# Shaping a nanobody against DNA polymerase III subunit psi

How can one binder satisfy both oily side chains that favor burial and charged ones that need water or a polar partner? That is the problem posed by this largely helical, arginine-rich site on Vibrio DNA polymerase III subunit psi. All structures and binding outcomes here are computed, not measured.

Target sequence: MSQSFGSYLHEMGIQPWELIHPERMLGVQSAKLELPQKCCLLLVTDKALRDADLSFFERILATFDVTLDQVCRVTPDNFVLVELSTIEWVWFAGCSAQQHNLSKQLISPYVEEINGNTQHRRELWQQICAYRGQQ

Starting nanobody: QVQLVESGGGLVQPGGSLRLSCVDSRSISDTYYLNWYRQAPGKERELVAALDPDGTAKYADSVKGRFTISRDNAKNTVYLQMRDLKPEDTAVYYCNLLDIDTMRFAPWGQGTQVTVSS

Residues are numbered sequentially along each chain, not by an antibody scheme. Each step makes one or two substitutions in the current lead, the best design so far. The first lead is the starting nanobody, which cannot be placed reliably on the target.

1. Is R104E, in CDR3, predicted to give a better, worse or equivalent binder? A worse one. Swapping a positive charge for a negative one might seem to suit an arginine-rich site, but neither design settles into a dependable position, so contacts cannot explain the result. Arg104 stays.

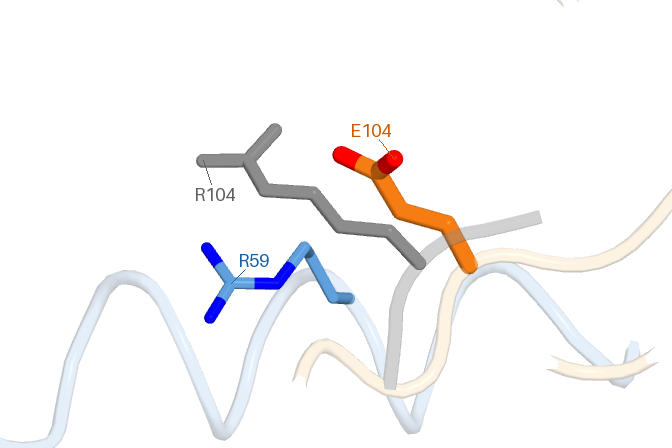
R104E near target Arg59, with the old side chain in gray, the new one in orange and target residues in blue. Here and below, any dashes link polar atoms that lie close in one sampled model; only those that persist from model to model count as bonds in the text.

2. Gain, loss or no change from F105W in CDR3? A predicted loss. Tryptophan is the bulkier aromatic and may be harder to accommodate, though that is a guess while the binding geometry remains uncertain. Phe105 stays.

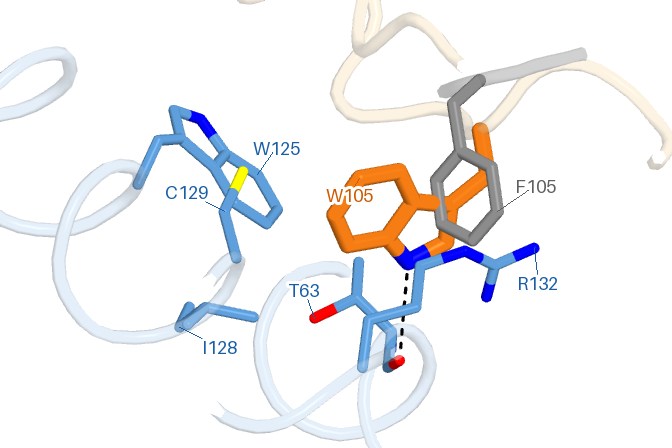
F105W with target Thr63, Trp125, Ile128, Cys129 and Arg132, the old binder overlaid on the new pose.

3. Does D101Q/T102W improve, impair or maintain binding? It is predicted to impair it. The pair removes a negative charge from CDR3 and adds a large ring next door. With no trustworthy model of the complex, neither change can be singled out, and both are dropped.

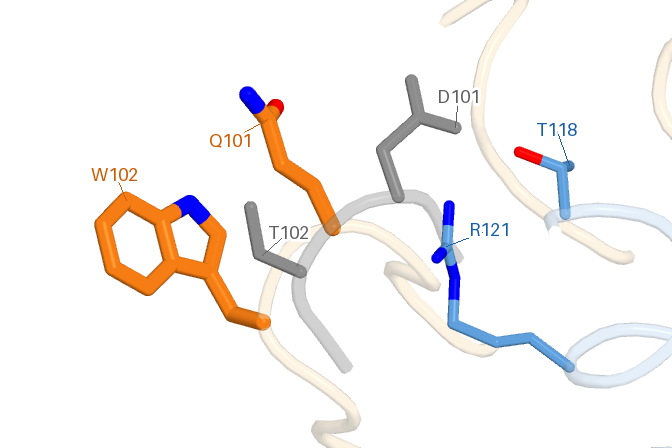
D101Q/T102W with target Thr118 and Arg121.

4. Where does the CDR1 variant Y33L stand relative to the current lead? About level in predicted binding. Leucine gives up the ring and hydroxyl but remains hydrophobic. Neither version docks convincingly, so the tie says little about what this position needs. Tyr33 stays.

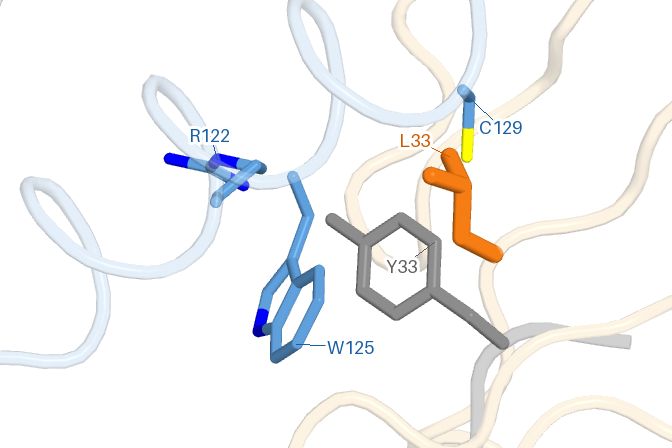
Y33L with target Arg122, Trp125 and Cys129.

5. If the binder carried D101N/F105Y, would its binding get stronger? No, it is expected to weaken. One substitution neutralizes a CDR3 acid and the other adds a hydroxyl to a ring. The placement is still unresolved and the two effects cannot be separated, so neither is kept.

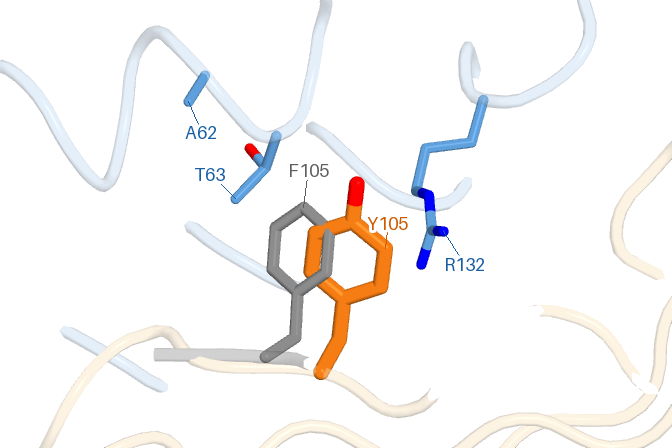
F105Y with target Ala62, Thr63 and Arg132.

6. Does the CDR3 variant M103F bind more tightly than the current lead? Yes, according to the prediction. Where the methionine design had no clear placement, Phe103 now nestles among target Phe56, Ile60, Thr63, Arg121, Trp125 and Ile128. A rigid, flat ring probably fills this mostly hydrophobic pocket better than a flexible chain, anchoring the loop. This variant becomes the current lead.

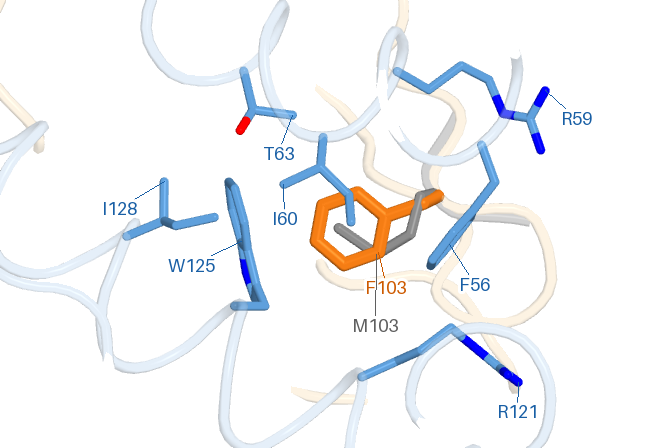
M103F with target Phe56, Arg59, Ile60, Thr63, Arg121, Trp125 and Ile128.

7. Is F105L predicted to make a better, worse or equivalent binder? A much better one. Phe105 lay against target Thr63 and Arg132, whereas Leu105 rests on Thr63 and Trp125. Binder Tyr33 shifts from target Arg122 to Gln126, binder Asp52 gains a hydrogen bond to Gln126, and framework Arg45 forms a backbone-to-backbone hydrogen bond with target Gly133. The compact, branched side chain seems to let the whole nanobody seat better. Leu105 is carried forward.

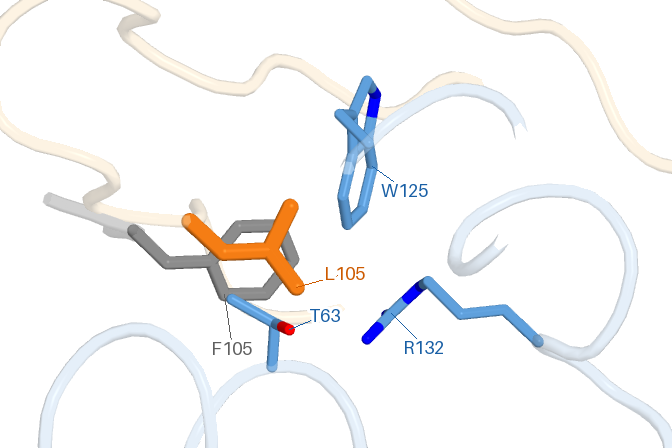
F105L with target Thr63, Trp125 and Arg132.

8. Gain, loss or no change from D52E in CDR2? A large predicted loss. Asp52 forms a salt bridge with target Arg122 and a hydrogen bond to Gln126, while Glu52 merely grazes Gln126. The charge is the same, so the extra methylene probably puts the carboxylate out of register with its partners. Asp52 stays.

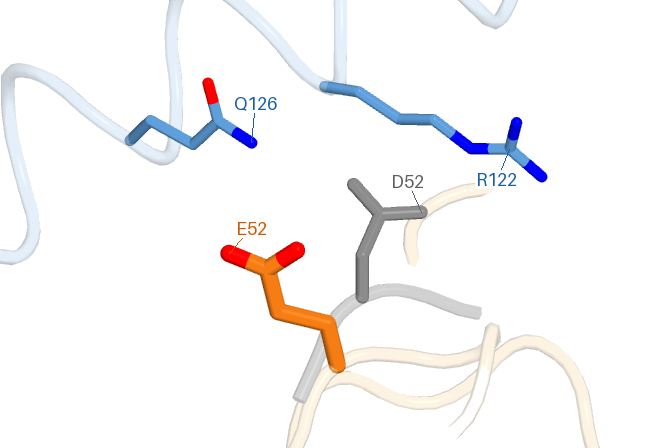
D52E with target Arg122 and Gln126.

9. Does Y33E/N35H, both in CDR1, improve, impair or maintain binding? It is predicted to impair it severely. Tyr33 leans on target Trp125 and Gln126 and hydrogen-bonds to the latter; Glu33 keeps only the Trp125 contact. His35 presses more closely on Trp125 and Cys129 than Asn35 did, and binder Tyr37 and Asn96 gain hydrogen bonds to target Arg132. However, binder Tyr37, Arg45 and Asp52 lose their hydrogen bonds to target Cys129, Gly133 and Gln126, respectively. The new contacts apparently do not repay that disruption. Neither substitution is isolated, and both are dropped.

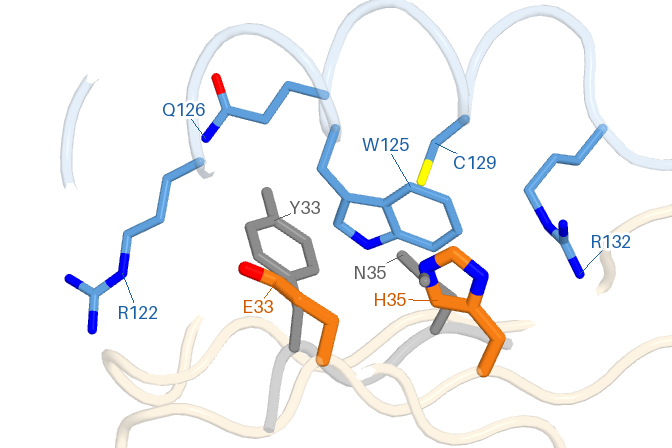
Y33E/N35H with target Arg122, Trp125, Gln126, Cys129 and Arg132.

10. Where does the CDR3 variant D101E stand relative to the current lead? Roughly level in predicted binding. Both acids form a salt bridge with target Arg121, and the longer glutamate adds a hydrogen bond to Thr118. That bond may be worth little if it merely replaces one with water. The lead is unchanged.

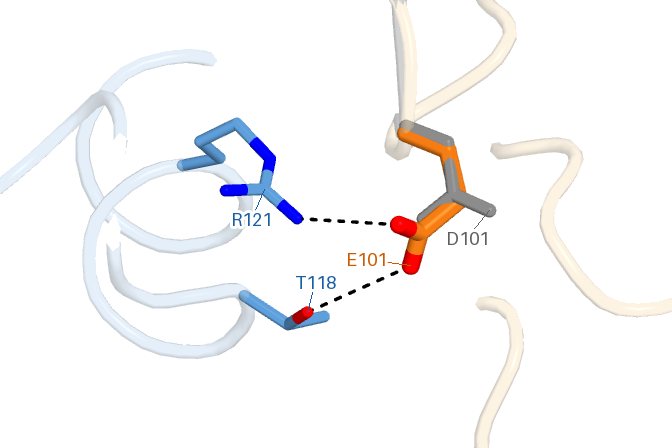
D101E with target Thr118 and Arg121.

11. If the binder carried D52G, would its binding get stronger? No, it is expected to weaken sharply. Glycine cannot make the salt bridge to target Arg122 or the hydrogen bond to Gln126, and nearby binder Asp54 loses its own salt bridge with Arg122. Together with step 8, this suggests that both the charge and the reach of aspartate matter here. Asp52 stays.

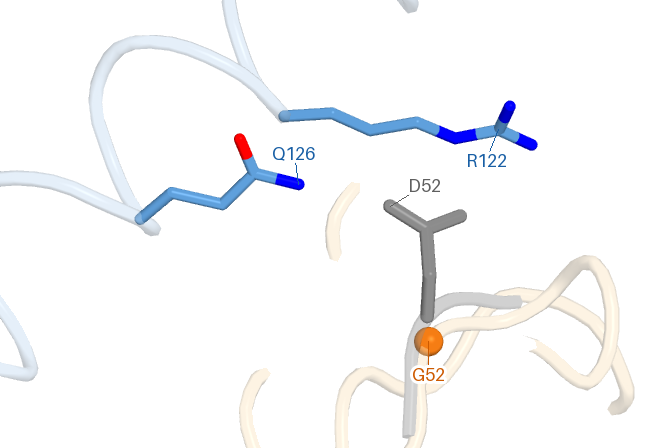
D52G with target Arg122 and Gln126.

12. Does A57P/D101E bind more tightly than the current lead? Yes, it is predicted to. Glu101 again keeps the salt bridge to target Arg121 and reaches Thr118, while CDR2 position 57 makes no lasting contact as either alanine or proline. Framework Glu46 gains packing and a salt bridge with target Arg132, as binder Tyr37 and Trp108 stop resting on it. Since D101E alone made little difference, the proline seems necessary for the gain, alone or with the glutamate. It may stiffen CDR2, but its contacts offer no explanation. Both substitutions are carried forward.

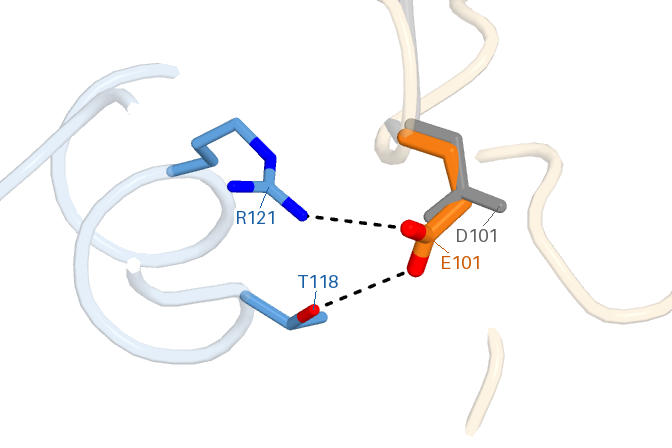
D101E with target Thr118 and Arg121.

13. Is Y33K predicted to give a better, worse or equivalent binder? A far worse one. Tyr33 lies against target Trp125 and Gln126, but with lysine the nanobody can no longer be placed reliably. A flexible, positive side chain is probably a poor replacement for a broad, uncharged one near the target's arginines. Tyr33 stays.

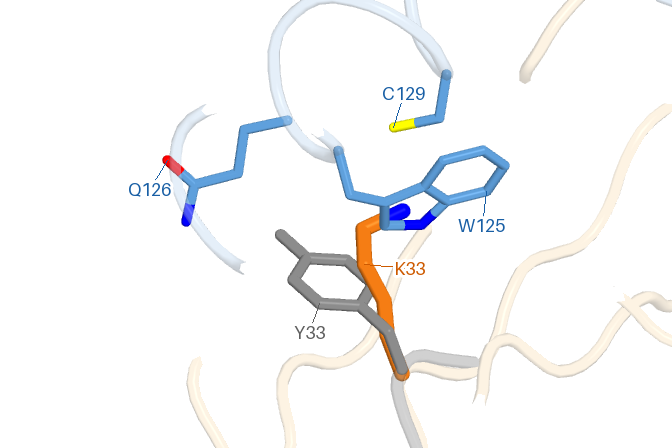
Y33K with target Trp125, Gln126 and Cys129, the variant overlaid on the earlier design's pose.

14. Gain, loss or no change from L105H? A large predicted loss. Leu105 fits against target Thr63 and Trp125, which histidine only brushes. Binder Tyr33 slips from target Gln126 back to Arg122, and binder Tyr37 and Arg45 lose their hydrogen bonds to the backbone of target Cys129 and Gly133. As the other variants here suggest, this spot seems to prefer a compact aliphatic group to a ring. Leu105 stays.

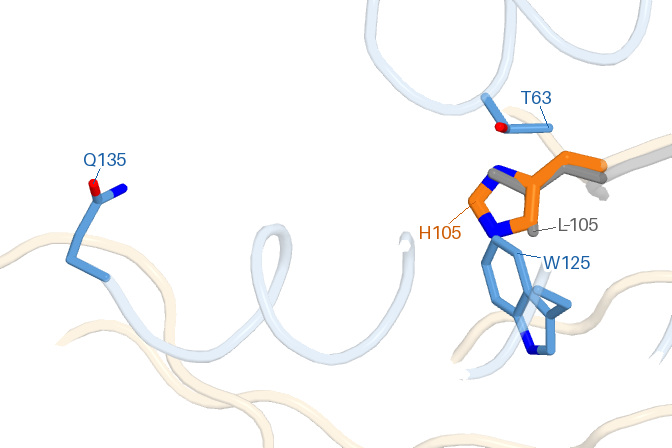
L105H with target Thr63, Trp125 and Gln135.

15. Does I100T, in CDR3, improve, impair or maintain binding? It is predicted to impair it greatly. Threonine preserves the backbone hydrogen bond to target Arg121 and the contact with Arg122, but loses isoleucine's packing against Arg121. Binder Pro53 now meets Arg122, and Tyr37 and Trp108 return to target Arg132, while Glu46 loses its packing and salt bridge there. The larger, nonpolar isoleucine probably covers the arginines' hydrocarbon stems better. Ile100 stays.

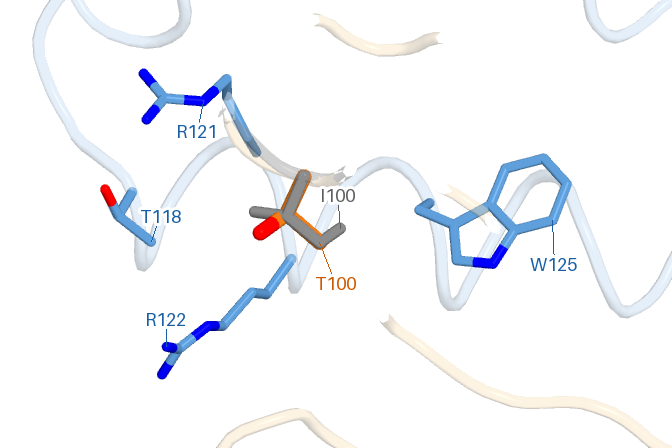
I100T with target Thr118, Arg121, Arg122 and Trp125.

The best design overall comes from step 12 and carries A57P/D101E/M103F/F105L. Its interface is modelled with confidence, and its predicted binding is far better than that of the start.

Final sequence: QVQLVESGGGLVQPGGSLRLSCVDSRSISDTYYLNWYRQAPGKERELVAALDPDGTPKYADSVKGRFTISRDNAKNTVYLQMRDLKPEDTAVYYCNLLDIETFRLAPWGQGTQVTVSS

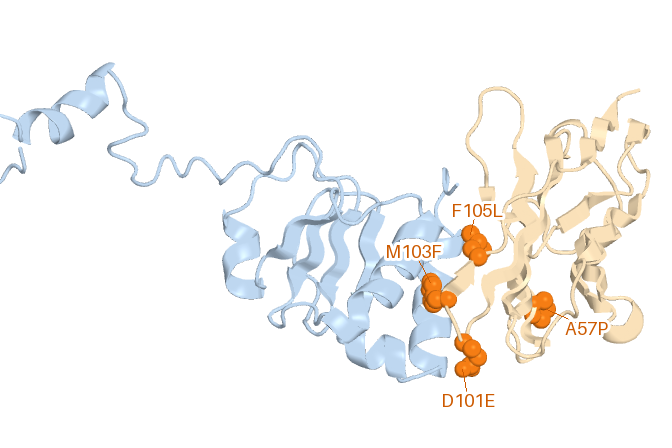
The final complex, with the target in pale blue, the binder in pale orange and side chains that differ from the start as orange spheres.

What, then, does this target want from a binder? The predictions favor a hydrophobic core around target Trp125: an aromatic ring at binder position 103 in the pocket lined by Phe56, Ile60, Leu124 and Ile128, a compact leucine at 105, and tyrosine at 33, supported by Asn35 and Leu98. They also favor isoleucine at 100, against target Arg121 and Arg122.

Around that core, they favor binder acids paired with target arginines: Asp52 and Asp54 with Arg122, either acid at 101 with Arg121, and Glu46 with Arg132. Binder Tyr37 and Arg45 secure the target backbone at Cys129 and Gly133, and Pro57 appears to help indirectly.

The predictions argue against rings at 105, charge at 33 (most clearly lysine), threonine at 100, and lengthening or removing the side chain of Asp52. Charge matching alone is an unsafe guide: binder Arg104 ends up close to target Arg59, yet reversing its charge scores worse, although that is tested only in the poorly placed starting design.